The target was a possible pirin family protein from Flavobacteriaceae, and the sequence used may represent just one of its domains.

Target sequence: MVTSIDEVHDESLKIHQDAVISRIDLDKDNTFSYNLKSENHGVYVMTISGEVIINNSLLNSRDAIGVSETNTFEIHSKEDTSLLFIEVPMLF

The binding site lay mainly on β-strands, with a few loop residues alongside. The binder was a nanobody of 113 residues, numbered sequentially along its chain.

Starting nanobody: QVQLQESGGGLVQPGGSLRLSCAASGTTISNSNMGWYRQAPGKERELVASIFTAGPTLYAESVEGRFTISRDNVKNTLYLQMNSLKPEDTAMYYCRDFNDNSWGQGTQVTVSS

Co-folded model of the target and the binder:
Amino acid sequence: MVTSIDEVHDESLKIHQDAVISRIDLDKDNTFSYNLKSENHGVYVMTISGEVIINNSLLNSRDAIGVSETNTFEIHSKEDTSLLFIEVPMLF
Amino acid sequence: QVQLQESGGGLVQPGGSLRLSCAASGTTISNSNMGWYRQAPGKERELVASIFTAGPTLYAESVEGRFTISRDNVKNTLYLQMNSLKPEDTAMYYCRDFNDNSWGQGTQVTVSS
Repeated sequence: MVTSIDEVHDESLKIHQDAVISRIDLDKDNTFSYNLKSENHGVYVMTISGEVIINNSLLNSRDAIGVSETNTFEIHSKEDTSLLFIEVPMLF
Repeated sequence: QVQLQESGGGLVQPGGSLRLSCAASGTTISNSNMGWYRQAPGKERELVASIFTAGPTLYAESVEGRFTISRDNVKNTLYLQMNSLKPEDTAMYYCRDFNDNSWGQGTQVTVSS
């Protein structure tokens, strides 16, 4: 059966339209909880400047980590830090 | 010019609840990352909660599970629902628009028995 590629293409466009790009500055020596928009999303976190720990990984400037299959995770700022979040729907 | 006006503070007993409001003008809050900060006497202003433009939220560990940030895009108003209030939540609470780095004048929350 040939399923419509337009249906798959529409889901791809929906994913682009549902992508969330967010930026925030965090003060050093703090712990924060990030709550994803949906547990069916993943979020790509990139350190623009500063230093954070996410999921026991130390991230410095230009480091990045992907977080998925969770509703929430902790961010531990080691320095004044600027982060970029790119949250997208993930189909399972 | 962005203007932010907080309201809803007051005196409340421990365990009580308050809902803070931040009415915004000169900006569309759905297009900005928005947040609540607080400053207790003798302390630095600290980030309490933030809501990103499309819905993800961030909370300081000290309030996670007790406070909920939200917004009403029709009323152009940011909210902070504060439950299970503790004396250490006593502070002046400020609304912030991160895109313009604009602040409100603050609303006082006092948690005392």

All structures and binding effects described here were predicted computationally, and none is an experimental finding. Each mutant was built from the running best and compared with it.

## Mutant 1: F52I and P56Y

Both swaps fell in the nanobody's CDR2 loop, where Phe52 rested against target Ser22, Ile24, Tyr34 and Phe85, and Pro56 against Tyr34 and Lys37. Predicted binding was greatly reduced, and no reliable binding mode emerged. Losing a broad aromatic face or crowding position 56 could have been responsible.

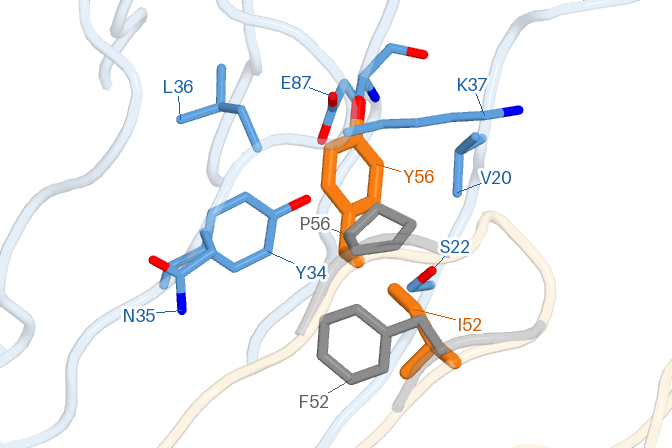
F52I and P56Y near target Ser22, Tyr34 and Lys37, with old side chains gray, new ones orange and target residues blue. Dashes in these pictures mark polar contacts in a single prediction; the discussion ignores those that don't recur across predictions.

## Mutant 2: P56S

Here Pro56 alone changed, replacing the ring beside target Tyr34 and Lys37 with a small polar group. The swap was expected to hurt badly, and the nanobody could not be placed with confidence. Serine may have suited this partly nonpolar spot poorly, or altered the loop's shape.

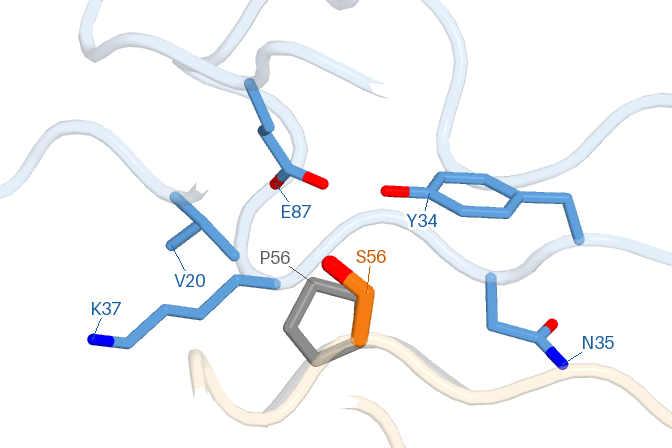
P56S beside target Tyr34 and Lys37.

## Mutant 3: F52S and L58S

Serines replaced Phe52 and Leu58, the latter a CDR2 residue lying against target Phe32 and Tyr34. Predicted binding fell steeply, leaving the complex uncertain. Together the swaps probably removed too much of the surface covering the target's hydrophobic side chains.

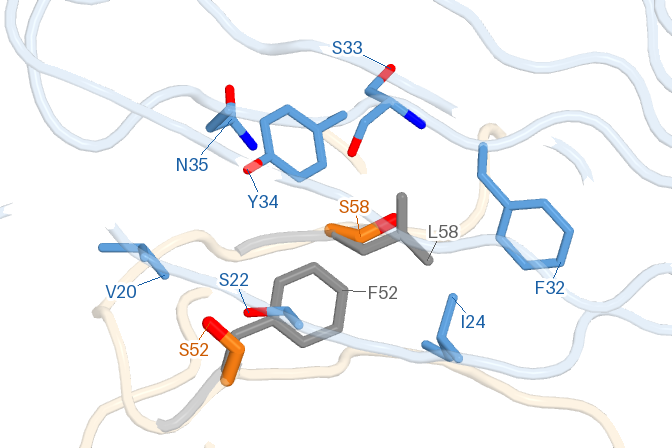
F52S and L58S with target Ile24, Phe32 and Tyr34.

## Mutant 4: N33S and Y59N

In the binder's CDR1, Asn33 grazed target Ser22 and Arg23. In CDR2, Tyr59 made a backbone-to-backbone hydrogen bond with target Ser33 and leaned on Asn35. The pair brought a large drop in predicted binding. With no dependable structure, the two effects could not be separated.

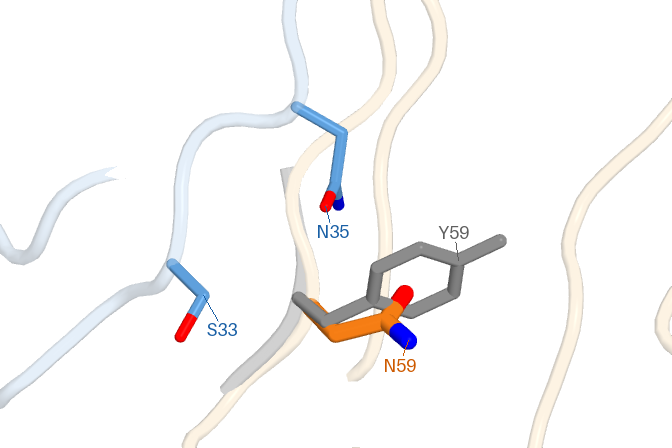
Y59N beside target Ser33 and Asn35.

## Mutant 5: S50L and L58P

These swaps enlarged the binder's Ser50, which only brushed target Ile24, and put proline in place of Leu58 beside Phe32 and Tyr34. Binding was predicted to be far weaker, with no convincing orientation. Proline could have distorted a backbone whose neighboring residues bonded to the target, while leucine may have lacked room.

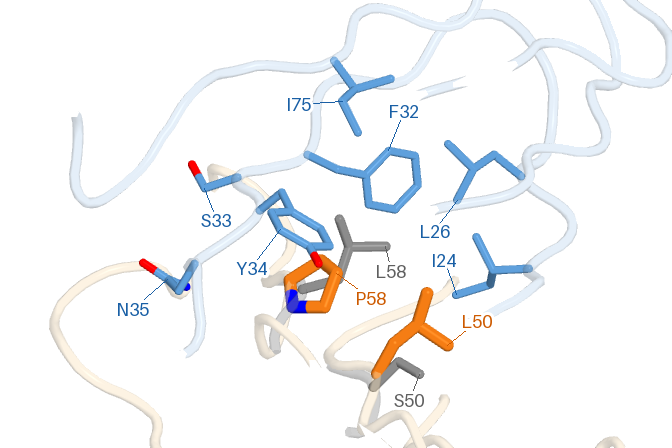
S50L and L58P near target Ile24, Phe32 and Tyr34.

## Mutant 6: T57N and L58F

Binder Thr57 held target Asn35 through two hydrogen bonds, one between backbones, while Leu58 lay next door on Phe32 and Tyr34. Changing both was expected to hurt severely, and the docking became unreliable. Threonine's preference for strands may have mattered, or phenylalanine may have been too bulky.

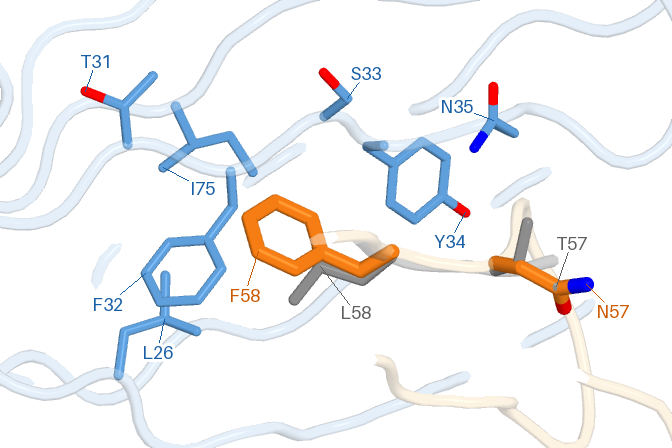
T57N and L58F with target Phe32, Tyr34 and Asn35.

## Mutant 7: F52Y and L58E

This mutant added a hydroxyl to Phe52 and a negative charge at Leu58, the two binder residues sharing target Tyr34 as a partner. Predicted binding was sharply reduced, and no trustworthy complex resulted. Burying polar groups without partners is costly, which could explain harm from either swap.

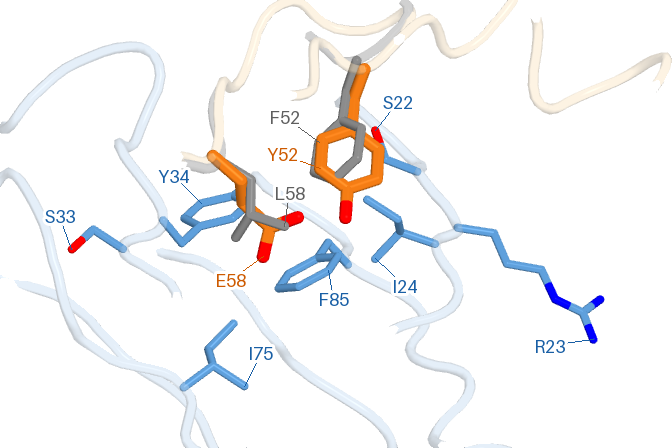
F52Y and L58E near target Ile24, Tyr34 and Phe85.

## Mutant 8: Y59L

Leucine replaced the binder's Tyr59, which bonded to the backbone of target Ser33 and rested on Asn35. The prediction was for much poorer binding. The nanobody shifted, and Leu59 lost both contacts, merely grazing target Ile15. The tyrosine side chain apparently helped hold the original arrangement.

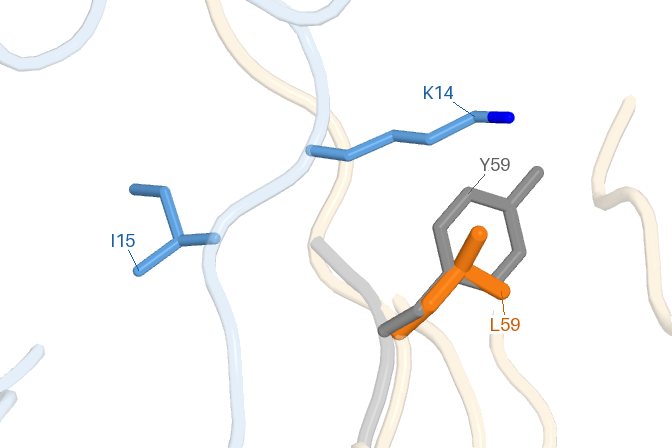
Y59L with target Lys14 and Ile15.

## Mutant 9: P56D and L58M

Aspartate replaced binder Pro56 near target Tyr34 and Lys37, and methionine replaced Leu58 on Phe32 and Tyr34. Predicted binding suffered heavily, and the nanobody's position was unresolved. Aspartate might have been repelled by nearby target Glu87, although the pair did not isolate that effect.

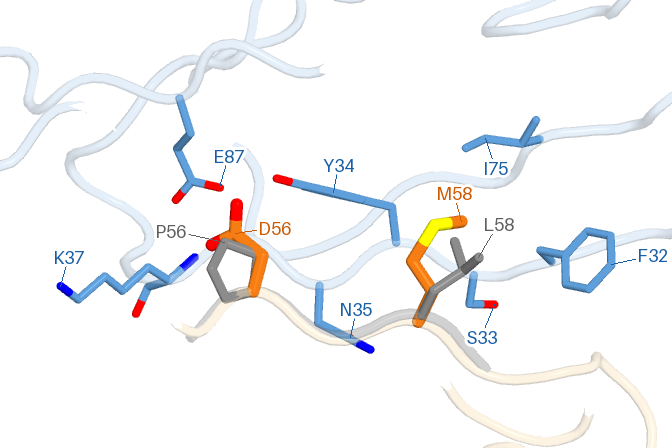
P56D and L58M with target Phe32, Tyr34, Lys37 and Glu87.

## Mutant 10: N33K and A54S

The binder's Asn33 lightly touched target Ser22 and Arg23, while Ala54 in CDR2 contacted Val20 and made a backbone hydrogen bond to Lys37. These swaps were expected to hurt greatly and gave no credible binding mode. Lysine near Arg23, or a hydroxyl against Val20, may have been unfavorable.

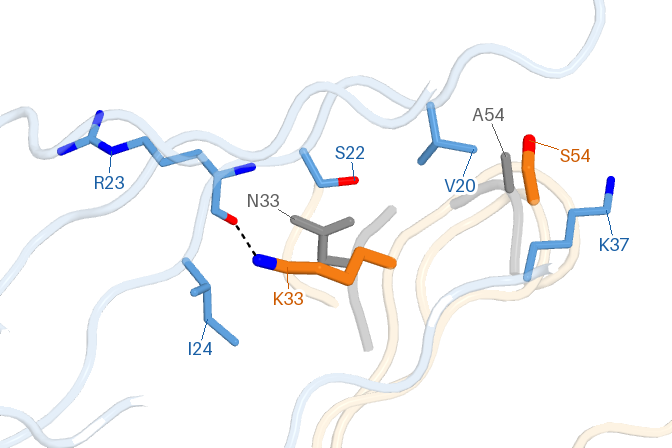
N33K and A54S near target Val20, Arg23 and Lys37.

## Mutant 11: F52Y and Y59H

Tyrosine again replaced binder Phe52 beside target Ile24 and Phe85, now with histidine replacing Tyr59 beside Ser33 and Asn35. A large loss of predicted binding followed, with no well-defined complex. Retaining aromatic rings was evidently insufficient, though either swap could have caused the loss.

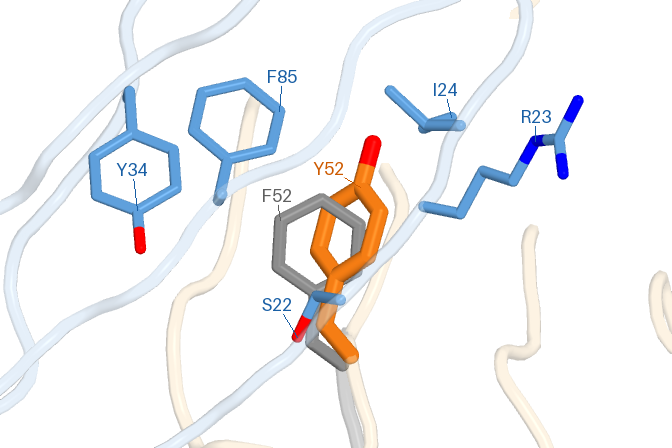
F52Y among target Ser22, Ile24, Tyr34 and Phe85.

## Mutant 12: Y59R

A long, charged side chain took the place of binder Tyr59, the partner of target Ser33 and Asn35. Predicted binding was reduced by a wide margin. Arg59 kept the backbone bond to Ser33, but the Asn35 contact disappeared and the nanobody moved. As with leucine, this suggested that tyrosine's ring helped position the binder.

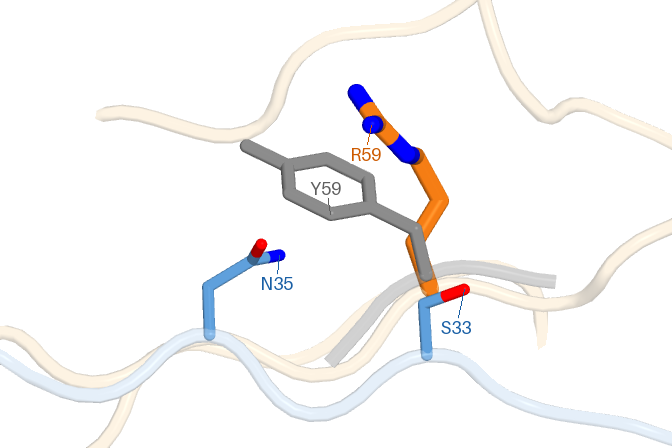
Y59R beside target Ser33 and Asn35.

## Mutant 13: N33A

This swap trimmed the binder's Asn33, which had only skimmed target Ser22 and Arg23. Predicted binding improved, and the mutant became the running best.

Ala33 itself just brushed Ser22, but CDR2 rearranged its contacts. Phe52 reached target Glu87, Thr53 settled on Val20, and Ala54 gave up Val20 and Lys37 for a backbone hydrogen bond to Glu87. Removing a polar group that made no bond to the target may have let the neighboring loop fit better. The earlier serine and lysine swaps here had each accompanied another change, so their own effects remained unknown.

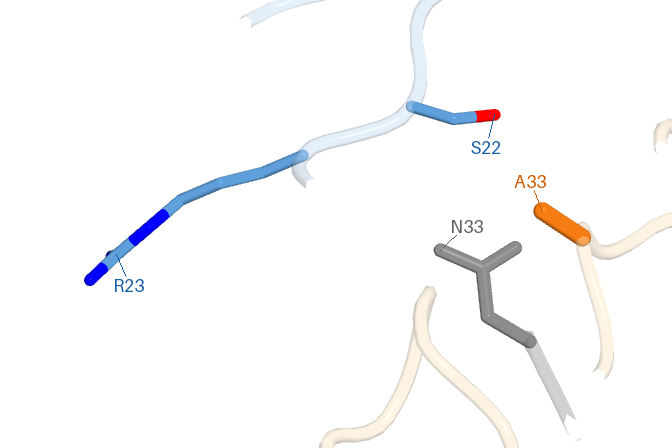
N33A beside target Ser22 and Arg23.

## Mutant 14: T53V and P56G

With N33A in place, binder Thr53 touched target Val20 and made two hydrogen bonds to Glu87, one through its backbone. Pro56 lay against target Tyr34 and Leu36. The two swaps were expected to help, and both were carried forward in the running best.

Val53 kept the Val20 contact and made a backbone hydrogen bond to Ser22, while Gly56 only skimmed the target around Tyr34 to Lys37 and Glu87. Ala54 traded its bond to Glu87 for packing, and Leu58 reached target Leu26, although binder Arg96 came close to the like-charged Arg23. Valine plausibly suited Val20, and glycine may have allowed a loop shape unavailable to serine, tyrosine or aspartate. Neither swap could be credited alone.

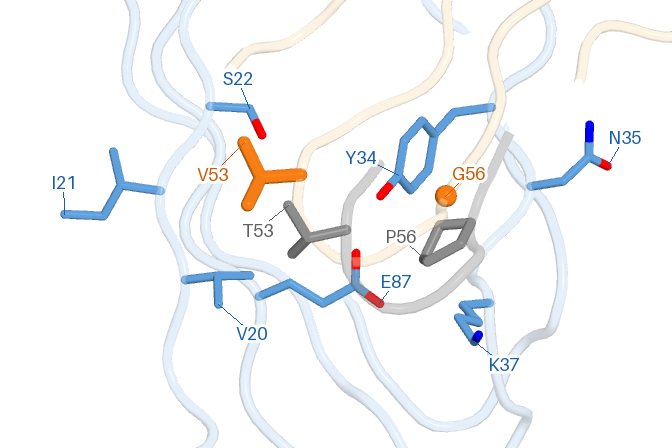
T53V and P56G with target Val20, Ser22, Tyr34 and Glu87.

## Mutant 15: L58M

Methionine was now tried alone at binder Leu58, which covered target Leu26, Phe32 and Tyr34. Predicted binding was essentially unchanged, so the running best kept leucine. Met58 retained those contacts and added Ile24, but hydrogen bonds from binder Leu47 to target Asp27 and binder Asn101 to target Arg23 were lost. Gains and losses may have balanced. This tolerance also cast suspicion on P56D in mutant 9, though the background differed.

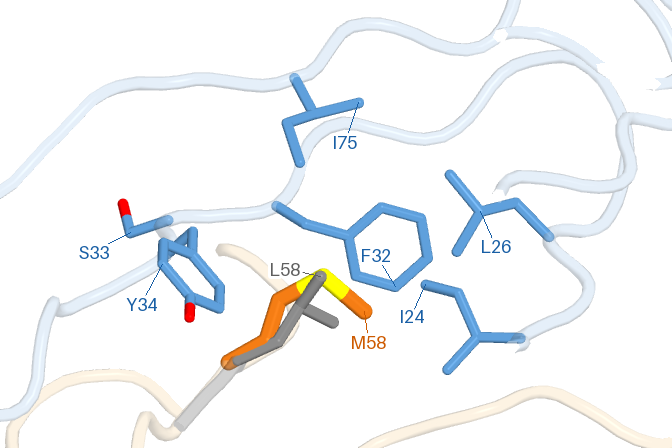
L58M among target Ile24, Leu26, Phe32 and Tyr34.

## Mutant 16: A54S

This swap added a hydroxyl to binder Ala54, whose contacts were now target Val20 and Glu87. It was expected to hurt greatly, and the complex could no longer be modelled reliably. Consistent with mutant 10, this spot seemed to have little tolerance for a slightly larger, polar side chain.

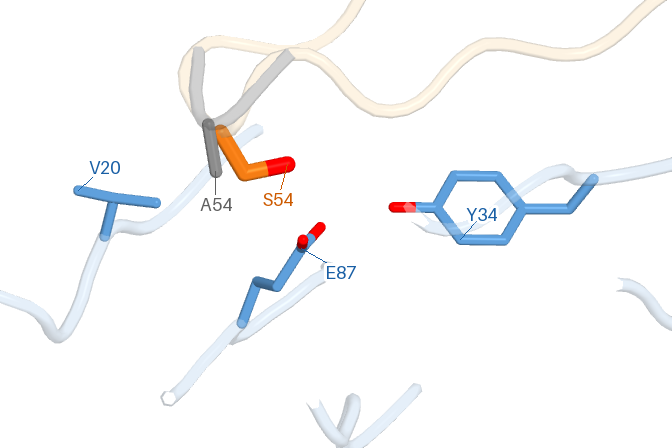
A54S near target Val20 and Glu87.

## The resulting design

Mutant 14, carrying N33A, T53V and P56G, was the best overall. Its interface was modelled with confidence, and its predicted binding was greatly improved over the start.

Final nanobody: QVQLQESGGGLVQPGGSLRLSCAASGTTISNSAMGWYRQAPGKERELVASIFVAGGTLYAESVEGRFTISRDNVKNTLYLQMNSLKPEDTAMYYCRDFNDNSWGQGTQVTVSS

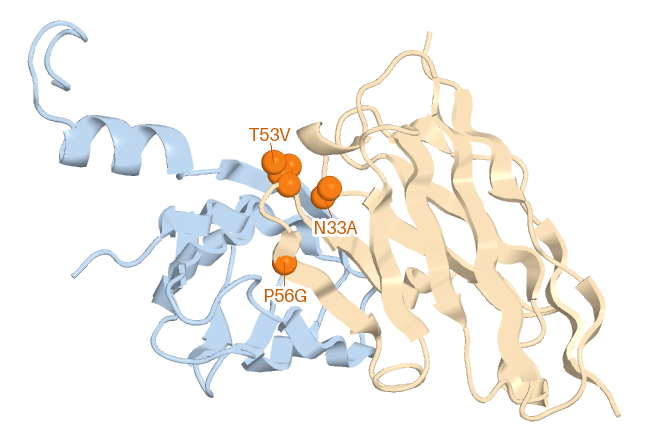
The final complex, with the target pale blue, the binder pale orange and side chains differing from the start as orange spheres.

The predictions favored a binder that paired its backbone with the target's strand, through Thr57, Tyr59 and Glu61 bonding to target Asn35, Ser33 and Thr31. Tyrosine was preferred at position 59. Hydrophobic side chains covered the adjoining surface: Phe52 on target Ile24, Tyr34 and Phe85, and leucine or methionine at 58 on Leu26, Phe32 and Tyr34. CDR3 contributed Phe98 against target Ile24, a salt bridge from Arg96 to Asp25 and a hydrogen bond from Asn101 to Arg23, although these positions were never varied.

Elsewhere the predictions favored alanine at binder positions 33 and 54, and valine at 53 together with glycine at 56. They argued against serine at 54 or 56 and leucine or arginine at 59. Less certainly, because the evidence came from paired swaps, they also disfavored replacing Phe52 or putting polar, aromatic or proline residues at 58.